# Tuning a minibinder against nicotinamide-nucleotide adenylyltransferase

The surface this binder covered was a patchwork of loops and helices, rich in arginines and dotted with aspartates, serines and tryptophans. It belonged to nicotinamide-nucleotide adenylyltransferase from an unclassified member of the Parcubacteria group. All structures and binding effects here were predicted, so experiments might tell a different story.

The target sequence: MPAIFIGRFQPLHKGHLKAIKWLFKKEKEILIVIGSIDKSSMRNNLFSFSERKNMIERTLSTANIKNYKIYGVKDYSNDIFWAKKVLRMAKLLPKEAIVYTQNPWTADCFKKIKVKVKSHPLFFNRLSATQVRRKIVENKKWENLVPKTVFDFLVKINGEKRIKALPSRATSTKVL

The 63-residue starting binder: MLLLFAPPRARSPEEALALAVEAYKDDFFDESGNPKSDEEVAASLRRGHQVYREGGAYYFEDS

Computed backbone of the complex, before any changes:
């Protein structure tokens, strides 16, 4: 039964990679869904769908992982429509897939359309894309938080400069 | 834009999301360049981010 793994991958990090490897111990095929693929989902959308797909493909190739597919999904306001769109793009009926997620809102979306939902472990003390980007902005060491392939790709495309150029929008509060 | 300083303290996952929407809604536009509604911003944020609980409060971050 295909496992669906959904994320933004901004950028892909070692926590994501370890979750994907863990999923291959559970299921024979992994469907990786990249969220927020439309450029207008957020001003200054950091890395494009194509760039995020490249990060994943390079990393999984180096890890000798082959039985996967990558899909993109736009942001839709309706949760049920969004979850159905994910299945439609993967050409799956609700009973044919298992969604693995740590996100309770995502879990709720798929439960509402009768898709089986499971959790994957969190790794490296809850490593997140927010933590990776914060290290970069603060000029702290971040190479060990991402796969070598991702580090090399980000250096090649000046990814640090893009991350540092993001505007700060802390009005009266700051969001992690 | 999601620089991680002291996050807002929230009493619930829903309040954490609402605070994030207010902080970041001016960064969200549709493909035509029009501002997204609060509902659309909330949908985008909740699907790419997670809420965690620490010290009796809720916090919001990108997975």
């Amino acid at each position: 039964m295909p496992a669906i793994f959904i994320g933004r991958f901004q950028p892909l990090h070692k926590g994501h990679l370890k979750a994907i490897k863990w999923l291959f111990k559970k299921e024979k095929e992994i469907l990786i869904v990249i969220g927020s693929i439309d450029k207008s989902s957020m001003r200054n959308n950091l890395f494009s769908f194509s760039e995020r797909k490249n990060m994943i493909e390079r990393t999984l190739s180096t890890a000798n992982i082959k039985n996967y597919k990558i899909y993109g999904v736009k942001d839709y306001s309706n949760d049920i429509f969004w979850a159905k769109k994910v299945l439609r793009m993967a050409k799956l009926l609700p009973k044919e897939a298992i969604v693995y997620t740590q996100n309770p809102w995502t879990a709720d979306c798929f439960k509402k359309i009768k898709v089986k939902v499971k959790s994957h472990p969190l790794f490296f003390n809850r490593l997140s894309a927010t933590q990776v980007r914060r290290k970069i902005v603060e000029n702290k060491k971040w190479e060990n938080l991402v796969p070598k392939t991702v580090f090399d790709f980000l250096v090649k495309i000046n990814g640090e400069k893009r991350i540092k150029a993001l505007p700060s929008r802390a009005t009266s509060t700051k969001v992690l | 834009m999601l620089l991680l300083f002291a996050p807002p303290r929230a009493r619930s996952p829903e309040e954490a999301l609402a605070l994030a929407v207010e902080a970041y809604k001016d960064d969200f536009f549709d493909e035509s360049g029009n501002p997204k509604s609060d509902e659309e911003v909330a949908a985008s944020l909740r699907r790419g981010h997670q809420v965690y609980r620490e010290g009796g409060a809720y916090y919001f971050e990108d997975s």

At the outset, the binder's first helix reached target Arg43, Trp105 and Arg169. Its second helix lay along the target's Asp75 to Trp82 stretch, and its C-terminal tail met target Arg8 and Arg133. Each mutation was made on the best design so far and kept only if favored by the calculation.

## Trial 1: G55N

With G55N, predicted affinity stayed about the same. Neither glycine nor asparagine made steady contact with the target from this binder loop, so the added amide apparently had nothing to engage.

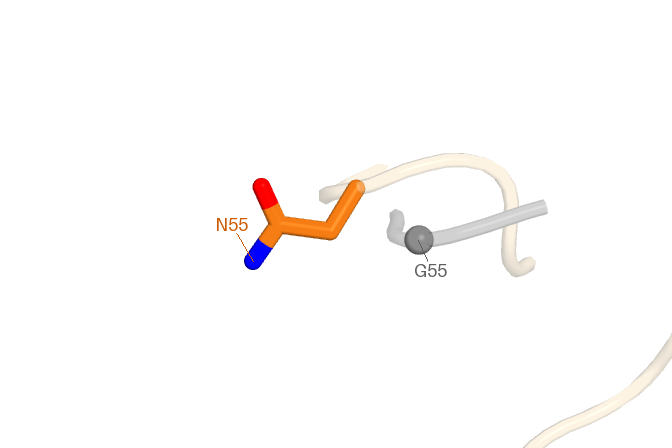
G55N, with the old residue gray and the new orange; target residues, blue in other close-ups, were too distant to draw. Only one of the repeated predictions is pictured each time, with dashes for its possible hydrogen bonds; the discussion ignores those that don't recur across predictions.

## Trial 2: S44E

S44E, in the second helix, was expected to reduce affinity. Serine had hydrogen-bonded to target Asp75 and rested against it, whereas the glutamate variant could not be placed reliably. A longer, acidic side chain may have crowded or repelled that aspartate.

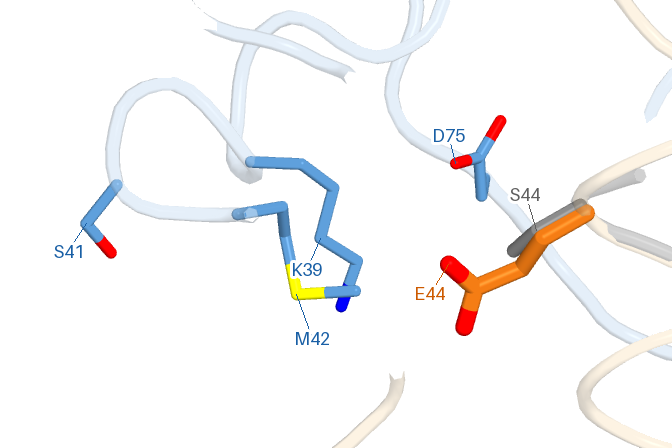
S44E beside target Lys39, Ser41, Met42 and Asp75.

## Trial 3: K36E

The loop mutation K36E left predicted affinity essentially unchanged. Lysine had grazed target Asp38 and Asp75, while glutamate formed a salt bridge with target Lys39. The binder also shifted and traded contacts elsewhere, perhaps cancelling the benefit.

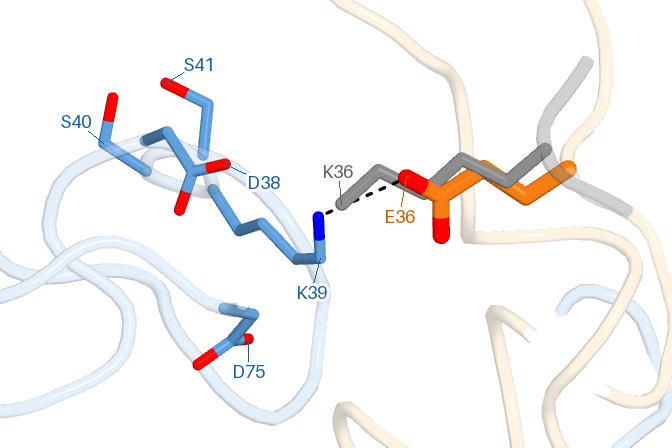
K36E near target Asp38, Lys39 and Asp75.

## Trial 4: D62L

Predicted affinity fell with D62L, in the tail. Aspartate had formed salt bridges with target Arg8 and Arg133, while its backbone hydrogen-bonded to target Ala129 and Thr130. With leucine, no dependable binding arrangement emerged, suggesting that this basic site needed a negative partner.

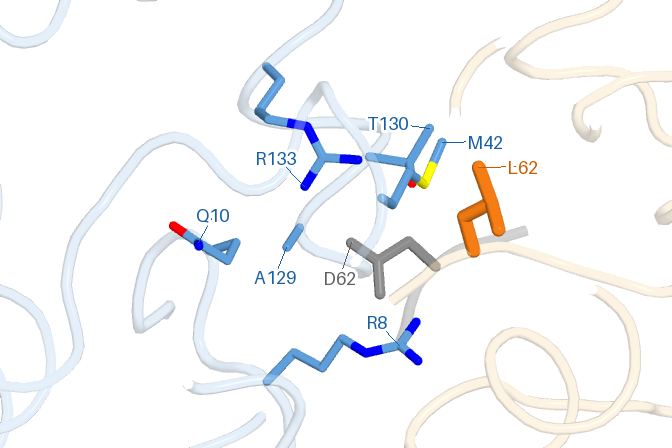
D62L among target Arg8, Ala129, Thr130 and Arg133.

## Trial 5: A6R

A6R, in the N-terminal loop, made little difference to predicted affinity. Alanine had brushed target Lys174, and arginine merely brushed target Ser172. Neighboring binder residues exchanged contacts without evident gain.

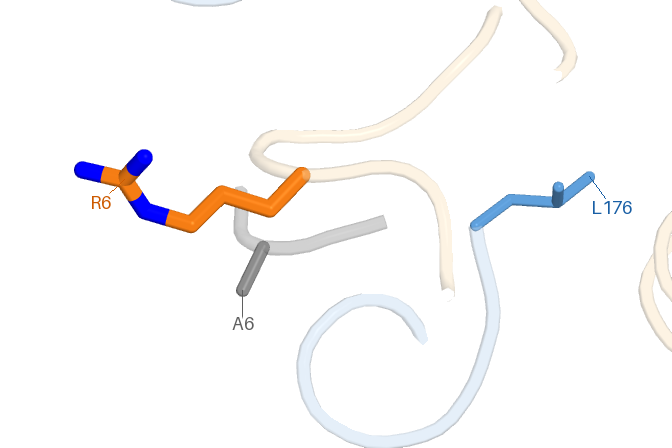
A6R near target Leu176, with the old binder overlaid on the new pose.

## Trial 6: E40D

E40D, in the second helix, was expected to enhance affinity. Glutamate had hardly touched target Ser77, but aspartate hydrogen-bonded to it, and binder Arg47 gained a hydrogen bond to that serine's backbone. The charge was unchanged, so the shorter side chain probably positioned its carboxylate better. This became the best design so far.

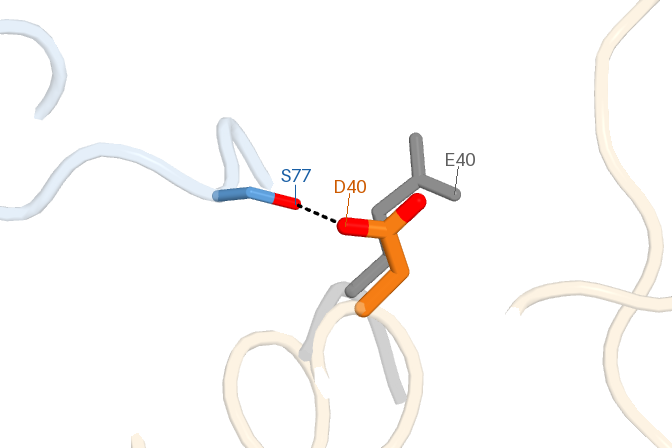
E40D beside target Ser77.

## Trial 7: L4E

Predicted affinity held steady with L4E. In the N-terminal loop, leucine had leaned on target Val137; glutamate instead formed a salt bridge with target Arg133 and contacted target Arg134. The new pairing may only have compensated for the lost hydrophobic contact.

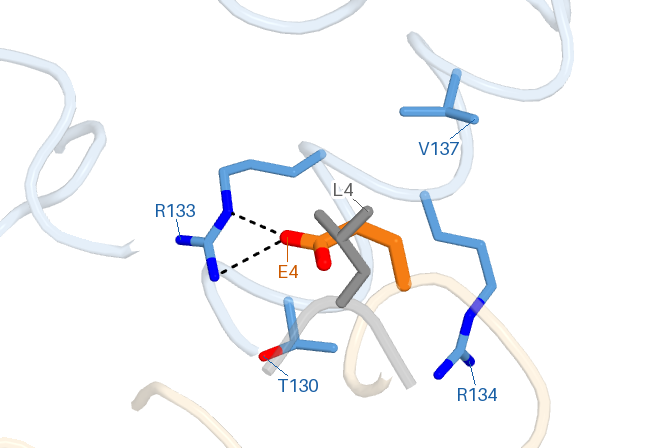
L4E with target Arg133, Arg134 and Val137.

## Trial 8: A23E

The calculation was indifferent to A23E, in the first helix. The residue's backbone hydrogen bond moved from target Arg169 to target Arg43, with which glutamate also formed a salt bridge. But the binder shifted, losing contacts with target Trp105 and Arg169, plausibly an even trade.

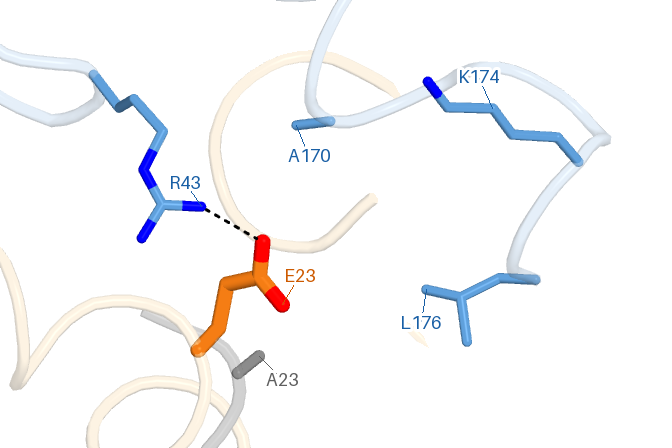
A23E near target Arg43, Ala170 and Lys174.

## Trial 9: A23R

A23R put the opposite charge there, and predicted affinity scarcely moved. Arginine found no steady partner, the backbone bond to target Arg169 disappeared, and binder Asp27 and Glu31 lost salt bridges. The contacts did not explain why these losses were tolerated.

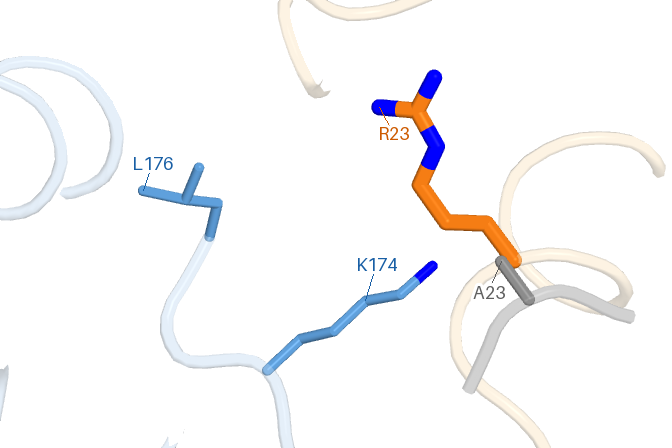
A23R near target Lys174 and Leu176.

## Trial 10: S44Y

With S44Y, predicted affinity fell sharply. Replacing the serine that bonded to target Asp75 left no trustworthy model of the complex. Since both glutamate and neutral tyrosine were disfavored, size or loss of that hydrogen bond seemed a better explanation than charge alone.

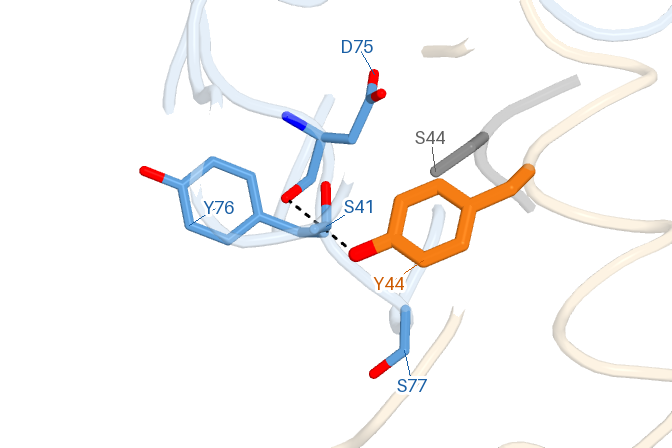
S44Y beside target Asp75, Tyr76 and Ser77.

## Trial 11: D27P

D27P, in the first helix, was disfavored by the calculation. Aspartate had formed a salt bridge with target Arg169, and with proline the binder's placement became uncertain. Proline removed both the charge and a backbone hydrogen-bond donor, and either loss could have mattered.

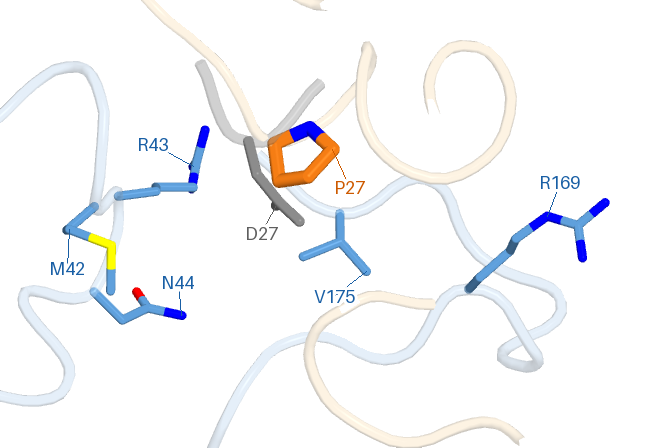
D27P near target Arg43, Asn44 and Arg169.

## Trial 12: E31A

Predicted affinity decreased with the loop mutation E31A. Glutamate had paired with target Lys74, whereas alanine only skimmed target Lys39. Binder Tyr24 also lost its packing against target Arg169. The missing salt bridge may have contributed, although its loss had been tolerated with A23R.

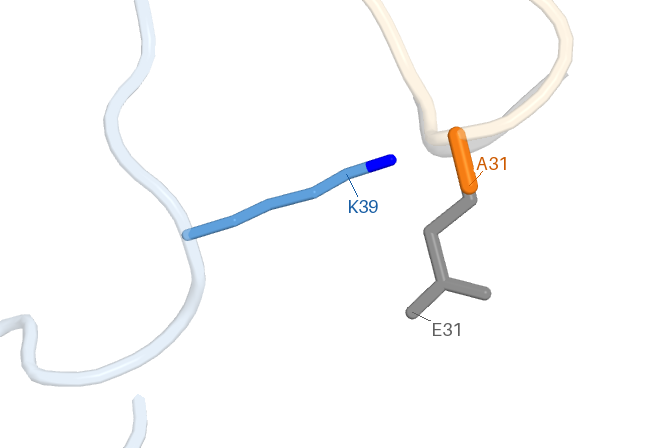
E31A near target Lys39, with the old binder overlaid on the new pose.

## Trial 13: Y52Q

Y52Q, in the first strand, had no clear effect on predicted affinity. Tyrosine's packing against target Arg126 gave way to a hydrogen bond from glutamine, while binder Glu61 lost its salt bridge to that arginine. The changes apparently balanced.

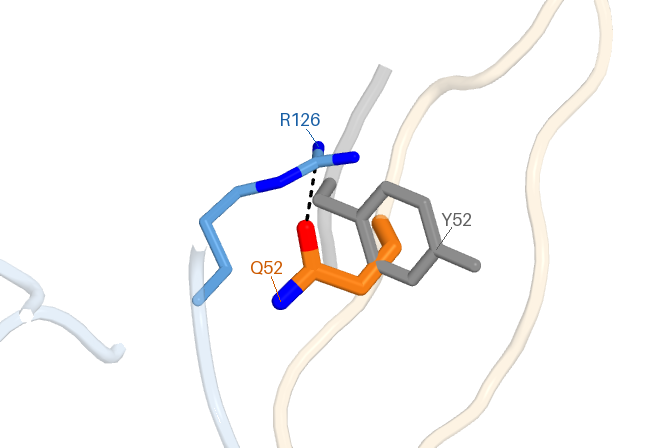
Y52Q beside target Arg126.

## Trial 14: A6V

After A6V, predicted affinity was much as before. Alanine had no lasting target contact in the best design so far, and valine only grazed target Arg134 and Lys174. As with arginine, the position looked peripheral.

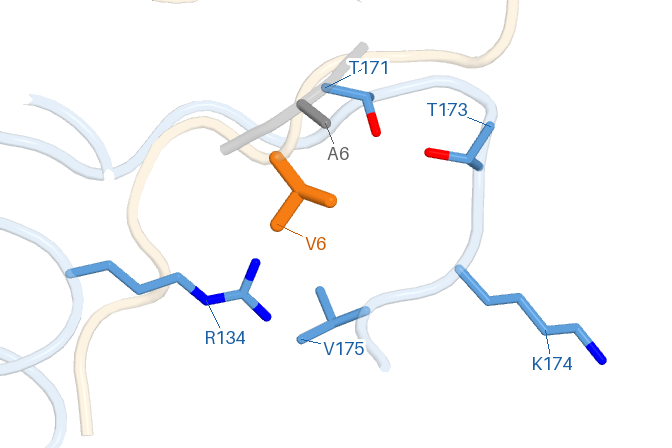
A6V near target Arg134 and Lys174, with the old binder overlaid on the new pose.

## Trial 15: Q50T

Predicted affinity rose with Q50T, in the first strand. Glutamine had made glancing contact with target Gln102, Leu122 and Arg126. Threonine settled against target Asn103, and binder Leu19 met target Val175. Compact and beta-branched, threonine may have suited the strand better. It was carried forward with E40D.

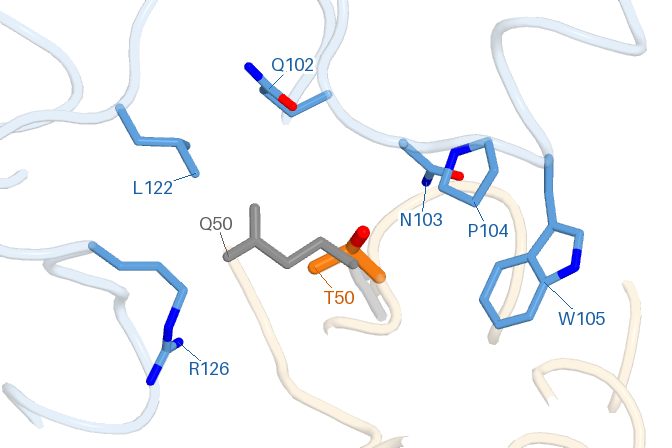
Q50T among target Gln102, Asn103, Leu122 and Arg126.

## Trial 16: L4V

L4V was neither favored nor disfavored by the calculation. By now, leucine had no steady target contact. Valine nestled against target Val137 and Leu166, but binder Pro8 and Leu19 let go of target Val175, possibly offsetting the gain.

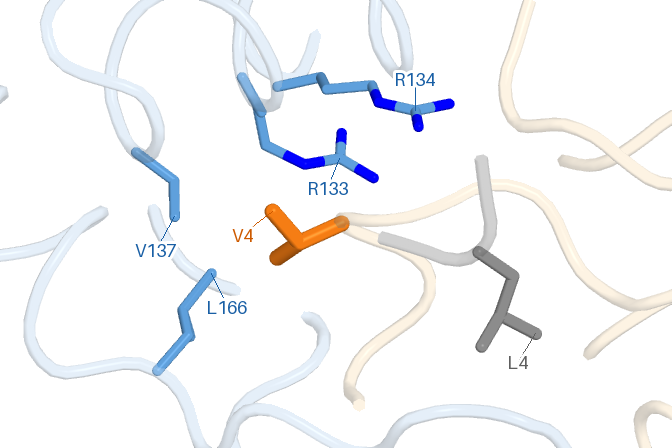
L4V near target Val137 and Leu166, with the old binder overlaid on the new pose.

## Trial 17: F28L

F28L, just after the first helix, was expected to reduce affinity greatly. Phenylalanine had lacked a steady target partner, while leucine packed against target Ser41 and Asn44. Elsewhere, polar contacts appeared, and packing against target Val175 and Asp75 was lost. These exchanges did not explain so large a drop; perhaps the ring had supported the binder's own fold.

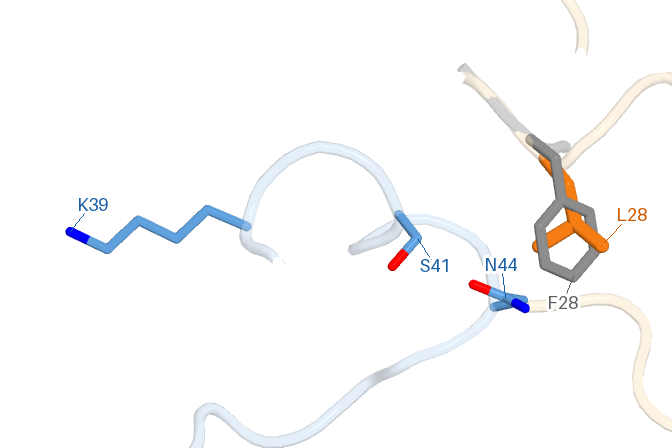
F28L beside target Lys39, Ser41 and Asn44.

## Trial 18: V51P

With V51P, in the first strand, predicted affinity increased. Like valine, proline lay against target Pro104 and Trp105, but the binder shifted. Its Pro13 reached target Trp105 and its Ser63 backbone hydrogen-bonded to target His16, while some packing against target Val175 and Asp75 was lost. Proline's rigid ring may have encouraged a better overall fit. The mutation was kept.

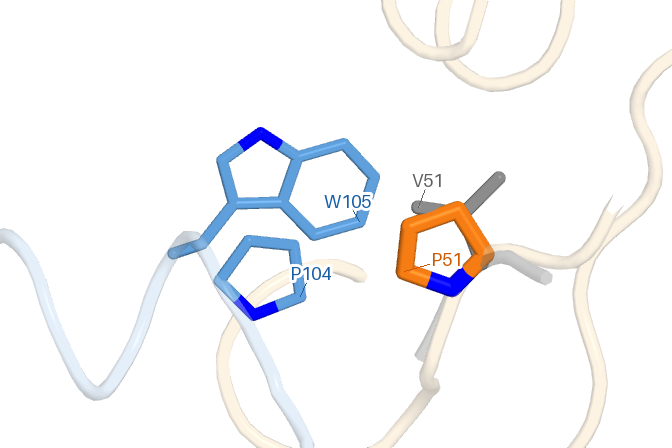
V51P beside target Pro104 and Trp105.

## What the predictions favored

The best design overall combined E40D, Q50T and V51P, and its predicted affinity was far higher than that of the starting binder.

Its sequence: MLLLFAPPRARSPEEALALAVEAYKDDFFDESGNPKSDEDVAASLRRGHTPYREGGAYYFEDS

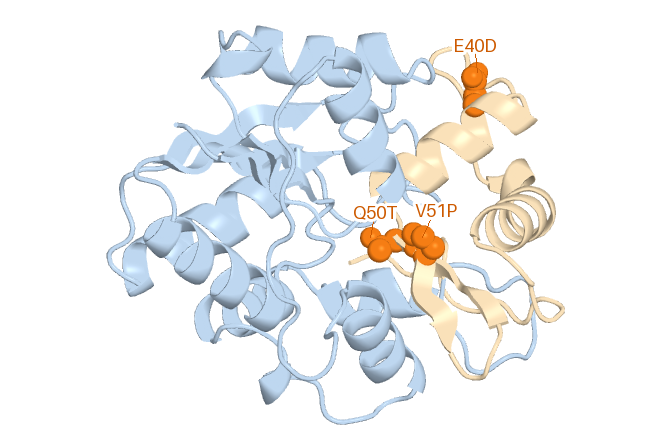
The final complex, with the target pale blue, the binder pale orange and the mutated side chains as orange spheres.

The predictions favored acidic binder residues at particular basic sites: Asp62 at target Arg8 and Arg133, Asp27 at target Arg43 and Arg169, and Glu31 at target Lys74. Along the second helix they favored short polar side chains, with Asp40 bonding to target Ser77 and Ser44 to target Asp75. Binder Arg46 and Arg47 paired with target Asp79, though neither was varied.

Target Trp105 gathered a largely hydrophobic cluster, including binder Pro13, Leu17, Pro51 and Phe60. In the adjoining binder strand, the calculation preferred compact, conformationally restricted residues: threonine at 50 and proline at 51.

New salt bridges from binder positions 4, 23 and 36 brought no clear predicted benefit. The binder mutations to avoid, by these predictions, were enlarging Ser44, replacing Phe28 with leucine, putting proline at 27, and exchanging Glu31 or Asp62 for a nonpolar side chain.